# Editing a two-helix minibinder against SirA

The binder covered a mostly helical surface of SirA, a sporulation inhibitor of replication from Bacillaceae. SirA's F13, F17, M23, L27 and I49 formed a hydrophobic patch there, bordered by E12, H16 and R20 on one side and K44, Q45 and Y48 on another. The surface continued past E30 to E37, L38, I41 and I42.

Target sequence: MRRYQVYWIAEEFAQHFYGRERMFHQLFNEMESSTGELHTIISKQVEYITRPIPYLPTRRFIQNELLSVQGSGWDDDRAMIQQESSGVSLELKERALTIHAWGLDESEYIFFEILRRHMGYLLAVDIQNERFGWLKPIKQRKFIY

Starting 65-residue binder: MSKKEKIKELYEELIEKQEKLEEMKKEFAEKGNSPGDKKEFKKKLAKYFEKIMDARAELVSALKK

Modelled complex:
């Protein structure tokens, strides 16, 4: 079972930390593993650097893209694509999209491709395996003063 | 200094930096700001956020010991 969290990073932080995305992975990892006062503090930091996922536009975009995808379905806040020996699900949450994928095929890329067409500045994070990446290339700008 | 005292100090430092960030946001919001000022403020905010990330990392490291 492979698990990803997809966050919508605010443009100024995506640009500033470009090339240093491990800092985002560390922050999100610490949010998932922390409790009590520390979790409250870290959650505030996540709120500073992320934007809430626009639920209705995102849901509608995914639904429309899935019309041509065999084995796809929708249940509550979760979309699922079941293939022969592989599959993937995506759940919409307030500030993240949670993707679970299973089987031999890399079915998670179906949702990655859909999401990259929908909006920029989405960072996919695999907390368990210290992997992360932008779903769409970030336009690089130099911050020189 | 004891481990408990160090951890308390690190929490206080992190909280103080987070409060400073909120003050920066309030001061910016109270001014009538142009689009150019918004861009410069966002860069300043992101740069300051590095200090918050550093303080958090130090606290997390101390908690693991």
């Amino acid at each position: 079972m492979r698990r990803y969290q997809v966050y919508w990073i605010a443009e100024e932080f995506a640009q500033h930390f470009y090339g240093r995305e491990r800092m985002f992975h560390q922050l999100f990892n610490e949010m998932e593993s922390s409790t009590g006062e520390l979790h409250t503090i870290i959650s505030k930091q996540v709120e500073y650097i992320t934007r809430p996922i626009p639920y209705l536009p995102t849901r509608r975009f995914i639904q429309n893209e899935l019309l041509s995808v065999q084995g796809s379905g929708w249940d509550d806040d979760r979309a699922m694509i079941q293939q022969e020996s592989s599959g993937v699900s995506l759940e919409l949450k307030e500030r993240a999209l949670t993707i679970h994928a299973w089987g031999l095929d890399e079915s998670e890329y179906i949702f990655f491709e859909i999401l990259r067409r929908h909006m920029g500045y989405l960072l996919a994070v695999d907390i368990q395996n210290e992997r992360f990446g932008w779903l769409k290339p970030i336009k690089q700008r130099k911050f020189i003063y | 200094m004891s481990k408990k005292e160090k951890i308390k100090e690190l929490y206080e430092e992190l909280i103080e930096k987070q409060e400073k960030l909120e003050e920066m946001k309030k001061e910016f919001a109270e001014k009538g700001n142009s689009p150019g000022d918004k861009k410069e403020f966002k860069k300043k905010l992101a740069k300051y956020f590095e200090k918050i990330m550093d303080a958090r990392a130090e606290l997390v490291s101390a908690l693991k010991k």

All structures and outcomes here came from computation, with nothing measured at the bench. A script chose the edits, and each mutant was compared with the parent sequence, meaning the best design up to that point. Every edit was made in the binder.

## Around SirA's Y48 and L38

L14N+L45R+V60I+K64R ranked better than the starting design and became the parent sequence. On helix 2, L45 had rested against SirA's F13, whereas R45 formed a salt bridge with E12 and a hydrogen bond to Y48. The larger I60 kept touching the target's E30 and also reached L38. On helix 1, N14 stayed against SirA's I41, while R64 made no lasting contact. The new contacts plausibly outweighed the polar bonds lost by the binder's Q18 and E22, though no edit was isolated.

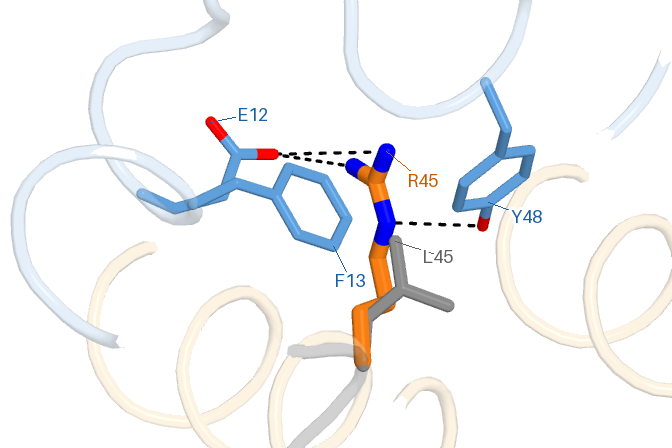
L45R near SirA's E12, F13 and Y48, with the old side chain gray, the new one orange and target residues blue. Here and below, any dashes link polar atoms that lie close in one sampled model; only those that persist from model to model count as bonds in the text.

L21E+E22D+K47F+L59R was predicted to be severely damaging, and no reliable binding mode emerged. The binder's L21 and E22 had leaned on SirA's Y48 and its L59 on L38, while K47 had only grazed H16. Putting charges in place of two contacting leucines was a likely cause.

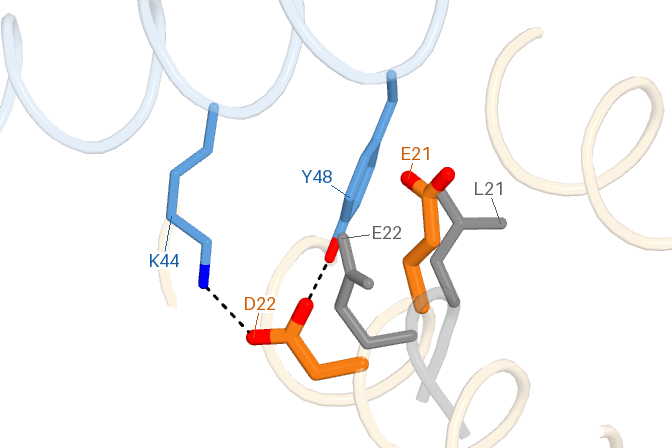
L21E and E22D beside SirA's K44 and Y48.

## The central hydrophobic patch

L21I+A46S+F49Y+E50D ranked much worse, also without a dependable placement. The binder's F49 had sat among SirA's F13, F17, M23, Q45 and I49, where a tyrosine hydroxyl might have lacked room or a partner. A shorter aspartate at 50 might also have struggled to reach the target's H16 and R20, both held by E50.

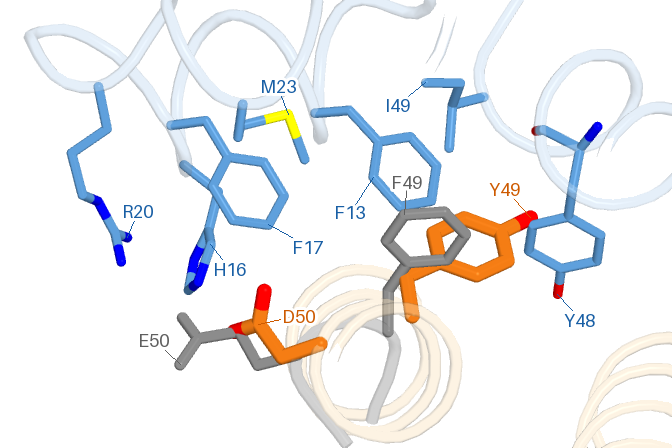
F49Y and E50D overlaid on the parent pose, near SirA's F13, H16, F17 and R20.

With Q18D+F49H+I60E, predicted binding was sharply reduced and the model could not settle on a complex. Histidine offered a smaller, more polar ring to the patch that F49 had filled. Glutamate at 60 would have faced SirA's like-charged E30, and aspartate shortened the side chain that had touched its K44. Any of these could have contributed.

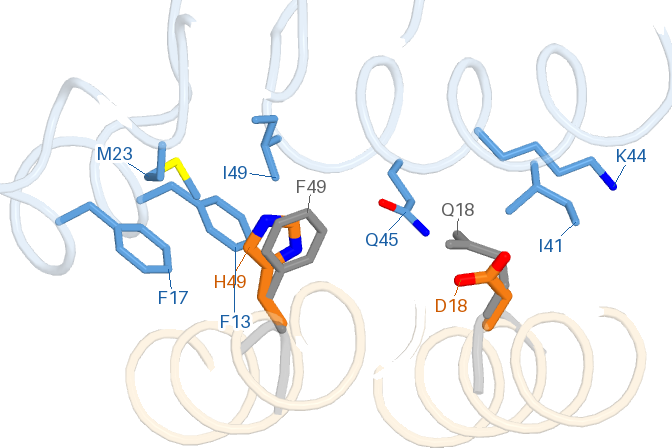
F49H and Q18D overlaid on the parent pose, with SirA's F13, F17, K44 and Q45.

K4E+L21Y+F49E+M53A underperformed badly in silico, yielding no trustworthy arrangement. The binder's K4 had been off the interface and L21 at its edge, but F49 and M53 had together covered SirA's F17 and M23. Burying a carboxylate there while trimming its neighbor to a methyl group was probably costly.

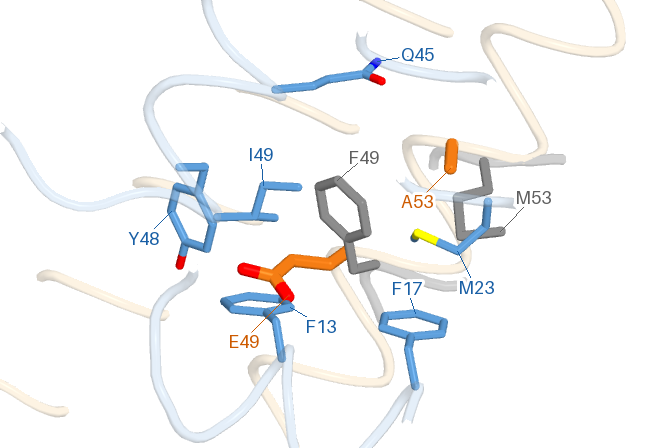
F49E and M53A overlaid on the parent pose, facing SirA's F13, F17 and M23.

The modelled interface deteriorated greatly with Y11L+I15W+R45F+F49Y, and the binder's position became uncertain. Phenylalanine at 45 could not reproduce arginine's polar bonds to SirA's E12 and Y48, and the helix 1 edits reshaped the surface facing E37 and I41. F49Y had now appeared in two poor mutants, which was suggestive, although it never came alone.

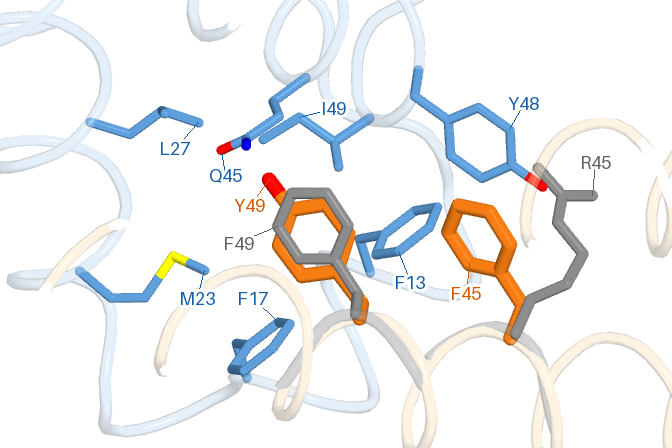
F49Y and R45F overlaid on the parent pose, near SirA's F13, F17 and Y48.

## Polar contacts and the packing beside them

Q18V+R45A+L63Y ranked far below the parent sequence. Alanine at 45 only brushed SirA's F13, giving up the E12 salt bridge and the Y48 hydrogen bond. V18 contacted the target's Y48 where glutamine had touched K44, and Y63 stayed on L38. Losing the arginine was the most visible cost, but the binder's L21 and F49 also shed contacts.

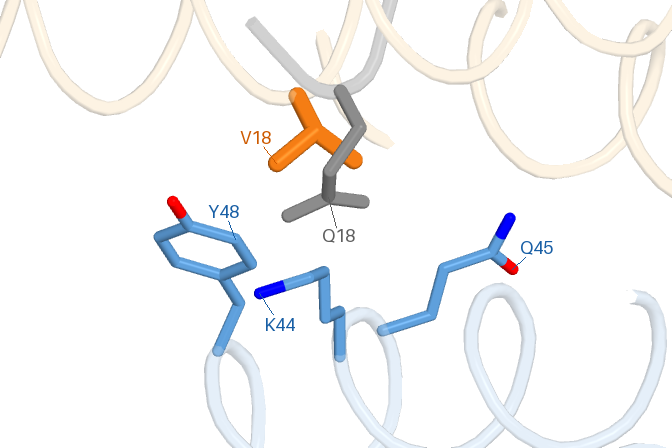
Q18V with SirA's K44, Q45 and Y48.

K42L+A46L+M53R+R56N was predicted to be highly damaging. The binder's R56 had laid its long chain against SirA's L27 and I42 while bonding to E30 and Q45, and the short asparagine hardly reached the target. R53 touched SirA's M23 and L27 but no longer F17. L42 stayed on the target's E12 and L46 added F13, which apparently could not compensate.

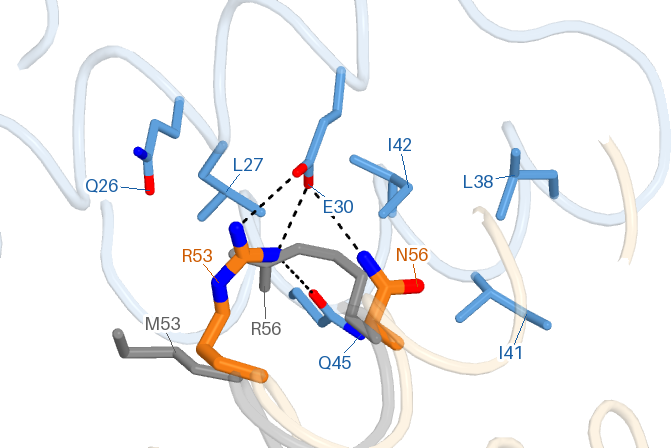
R56N and M53R near SirA's L27, E30, I42 and Q45.

Predicted binding fell steeply with Y11P+R56W, which gave no credible complex. Proline removed the ring that had covered SirA's E37 and I41, and may have distorted helix 1. Tryptophan supplied bulk at 56 but no positive charge for the target's E30.

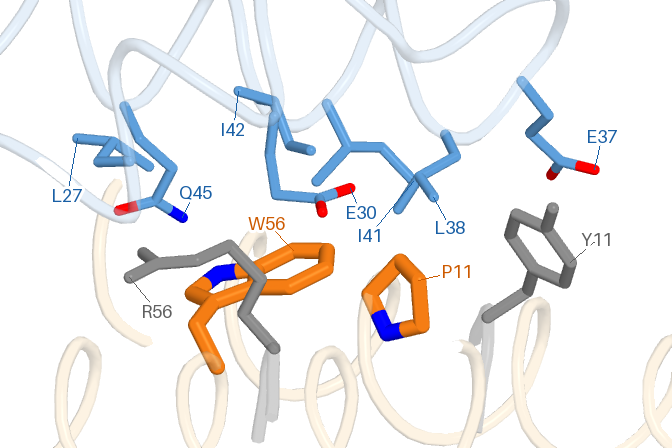
R56W and Y11P with SirA's L27, E30, E37 and I41.

F49I+M53S ranked much worse, and its docking was unresolved. Both edits shrank side chains that had faced SirA's F17 and M23. Isoleucine was still hydrophobic, so the result suggested that this patch needed size and shape as well, although the serine could have been responsible.

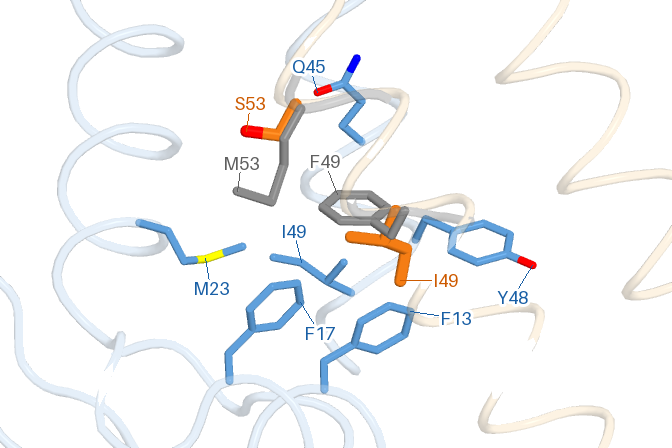
F49I and M53S overlaid on the parent pose, against SirA's F13, F17 and M23.

Y11N+R56N underperformed by a wide margin in silico. N11 hydrogen-bonded to SirA's E37 but left I41. N56 kept a hydrogen bond to the target's Q45, yet lost the E30 salt bridge and the packing against L27 and I42. Hydrogen bonds alone seemed a poor substitute for what the larger residues had provided.

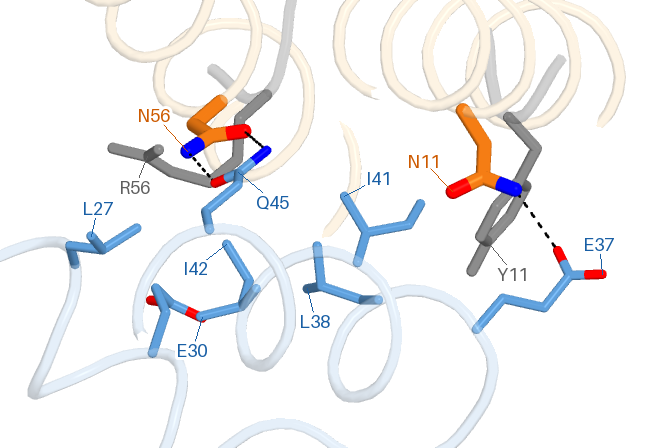
R56N and Y11N beside SirA's E30, E37, I41 and Q45.

A46S+E50Q made the modelled interface deteriorate markedly. S46 touched SirA's H16 just as alanine had. Q50 formed a neutral hydrogen bond to the target's R20 in place of the salt bridge, and lost glutamate's contacts with H16 and F17. That pointed to a need for the negative charge, though the serine's share remained unknown.

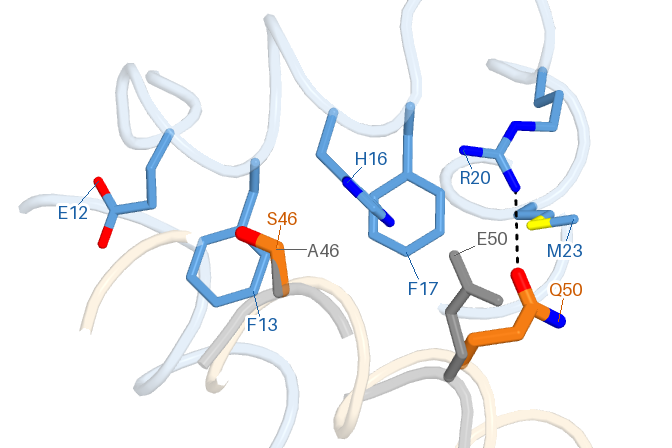
A46S and E50Q near SirA's H16, F17 and R20.

## The rim, from L38 to F13 and Y48

L59E+L63E was predicted to be very damaging, leaving no convincing bound structure. Both leucines, near the end of helix 2, had packed against SirA's L38. Two glutamates would have put charge on that nonpolar spot, with possible repulsion from the target's nearby E30 and E37.

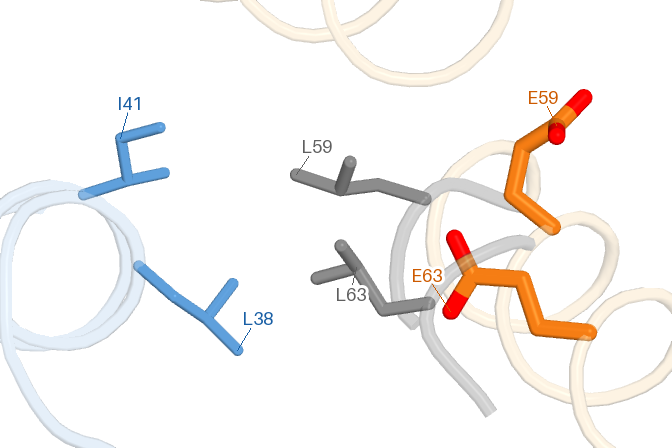
L59E and L63E overlaid on the parent pose, beside SirA's L38 and I41.

A46V+I52L outperformed the parent sequence in silico and replaced it. A46 had touched only SirA's H16, while valine also reached E12 and F13. L52 lay against the target's Q45 as isoleucine had, and the binder's R56 gained packing there, although R45 and F49 each lost a contact. Valine filling spare room was a reasonable explanation, but the two edits were not separated.

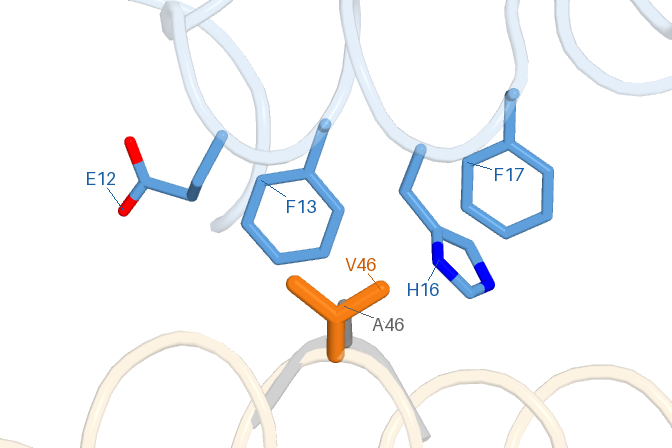
A46V with SirA's E12, F13, H16 and F17.

With I15V+L21I+R45K+L59E, predicted binding was greatly reduced and no clear binding mode remained. Three edits were conservative, though lysine might not have bridged SirA's E12 and Y48 as arginine did. L59E again placed a charge against the target's L38, making it a leading suspect.

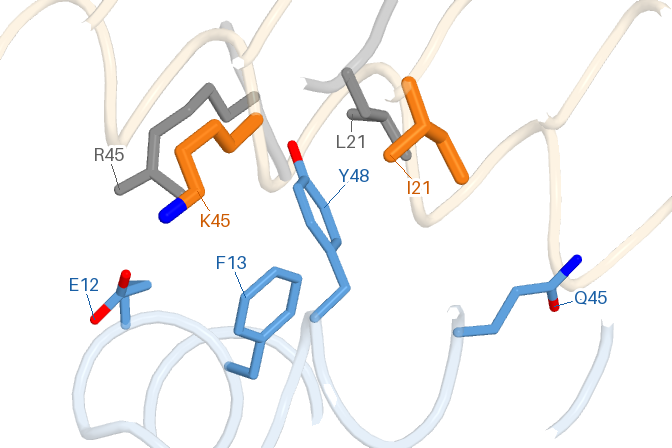
R45K and L21I near SirA's E12, F13 and Y48.

L21A+L63A was predicted to be tolerated, ranking about level, and the parent sequence was retained. A21 still touched SirA's Y48, without the backbone hydrogen bond, while A63 lost L38. The binder's K42 gained a salt bridge to the target's E11, which may have offset the losses. Neither leucine appeared essential.

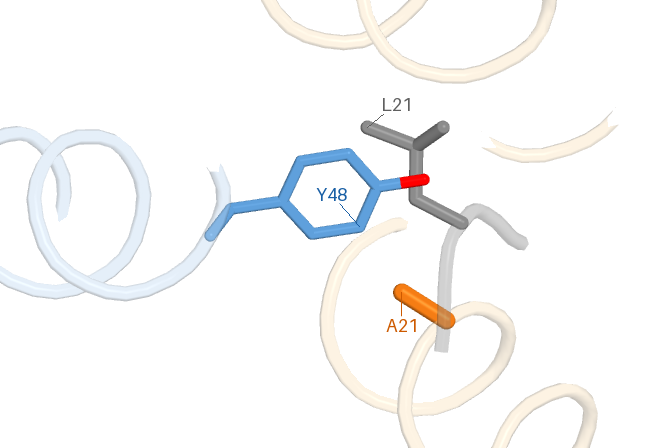
L21A next to SirA's Y48.

Predicted binding improved with L21Y+K44E+A57H, which became the parent sequence. Y21 lay against SirA's Y48, and the binder's Q18 gained a hydrogen bond to Q45 and packing on I41 and Y48. The binder's E44 made no persistent contact, and H57 only skimmed the target's Q26 and E30. The aromatic pairing may have helped, though it was not isolated. L21Y had also accompanied F49E and M53A, so that mutant's trouble probably lay with its other edits.

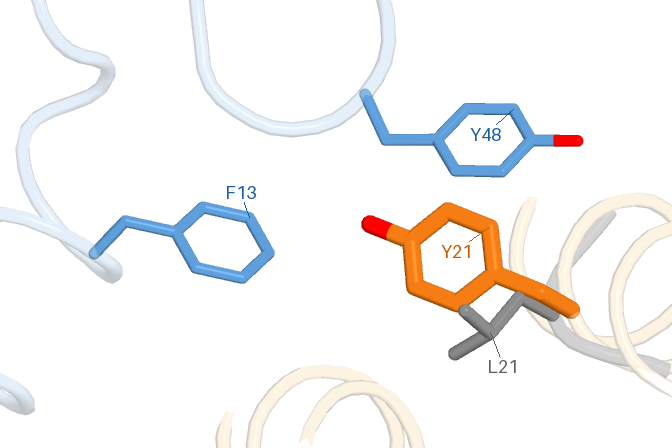
L21Y with SirA's F13 and Y48.

Y11Q+P35E+L63I left predicted binding essentially unchanged and was not carried forward. Glutamine covered SirA's E37 and I41 as tyrosine had, I63 stayed on L38, and binder position 35 remained off the interface. A ring at 11 therefore seemed dispensable, which shifted suspicion toward position 56 in the two earlier mutants that changed both.

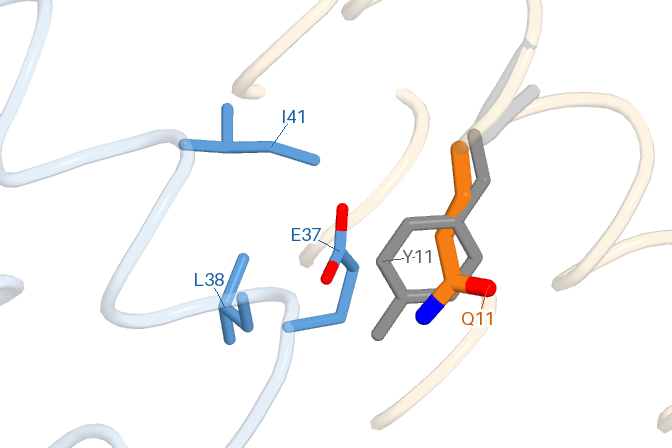
Y11Q beside SirA's E37, L38 and I41.

I15Y+Y21M+F49R+I60Y ranked far worse, with the binder adopting a different orientation. R49 and M21 had no stable contacts. Y15 now met SirA's M23 and Q26, and Y60 had moved from E30 and L38 to T40, I41 and K44. A charge in place of the central phenylalanine probably disfavored the original arrangement.

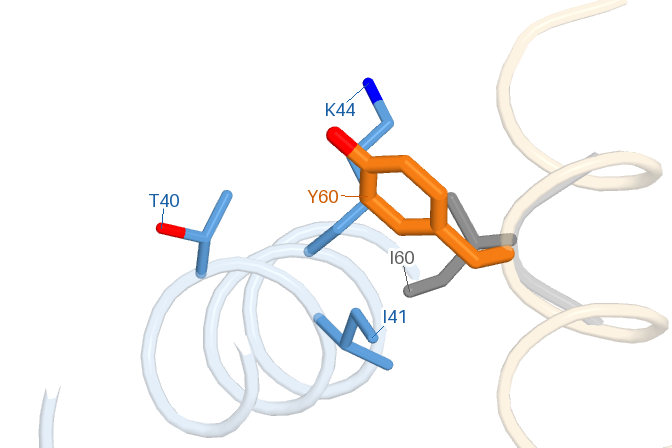
I60Y with SirA's T40, I41 and K44, the parent binder overlaid on the new pose.

## The whole interface

The best design carried L14N+L21Y+K44E+L45R+A46V+I52L+A57H+V60I+K64R. It ranked far better than the start, and its interface was predicted with confidence.

Final sequence: MSKKEKIKELYEENIEKQEKYEEMKKEFAEKGNSPGDKKEFKKERVKYFEKLMDARHELISALRK

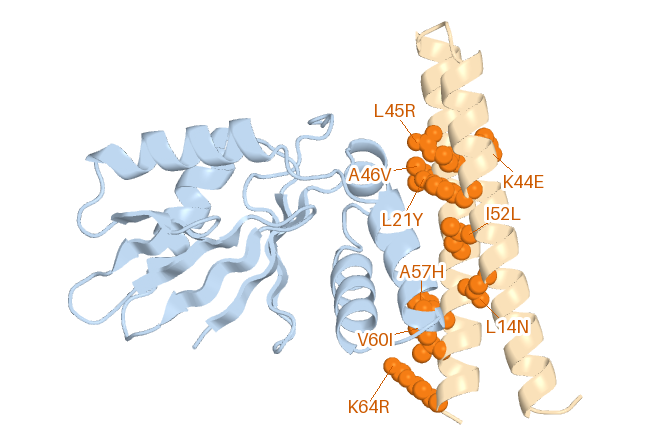
The final complex, with SirA pale blue, the binder pale orange and side chains that differ from the start as orange spheres.

The predictions favored a binder whose helix 2 carried most of the interface. At its center they favored F49 and M53, large nonpolar side chains covering SirA's patch around F13, F17 and M23. Around these came three matched charges: binder R45 with target E12, E50 with R20, and R56 with E30. E50 also hydrogen-bonded to SirA's H16, and R56 added packing on L27 and I42 and a hydrogen bond to Q45.

Moderately sized hydrophobic residues suited the flanks, with binder V46 against SirA's F13 and H16, L52 against Q45, and L59 and I60 against L38. On helix 1, Q18, Y21 and E22 gathered around the target's Y48. Binder positions 11, 21 and 63 accepted some substitutions with little predicted cost.

Since edits always came in groups, the warnings about single positions were inferences. The predictions argued against replacing the binder's F49, even with tyrosine, against shrinking or charging M53, against giving up R45, E50 or R56, and against putting charges opposite SirA's L38.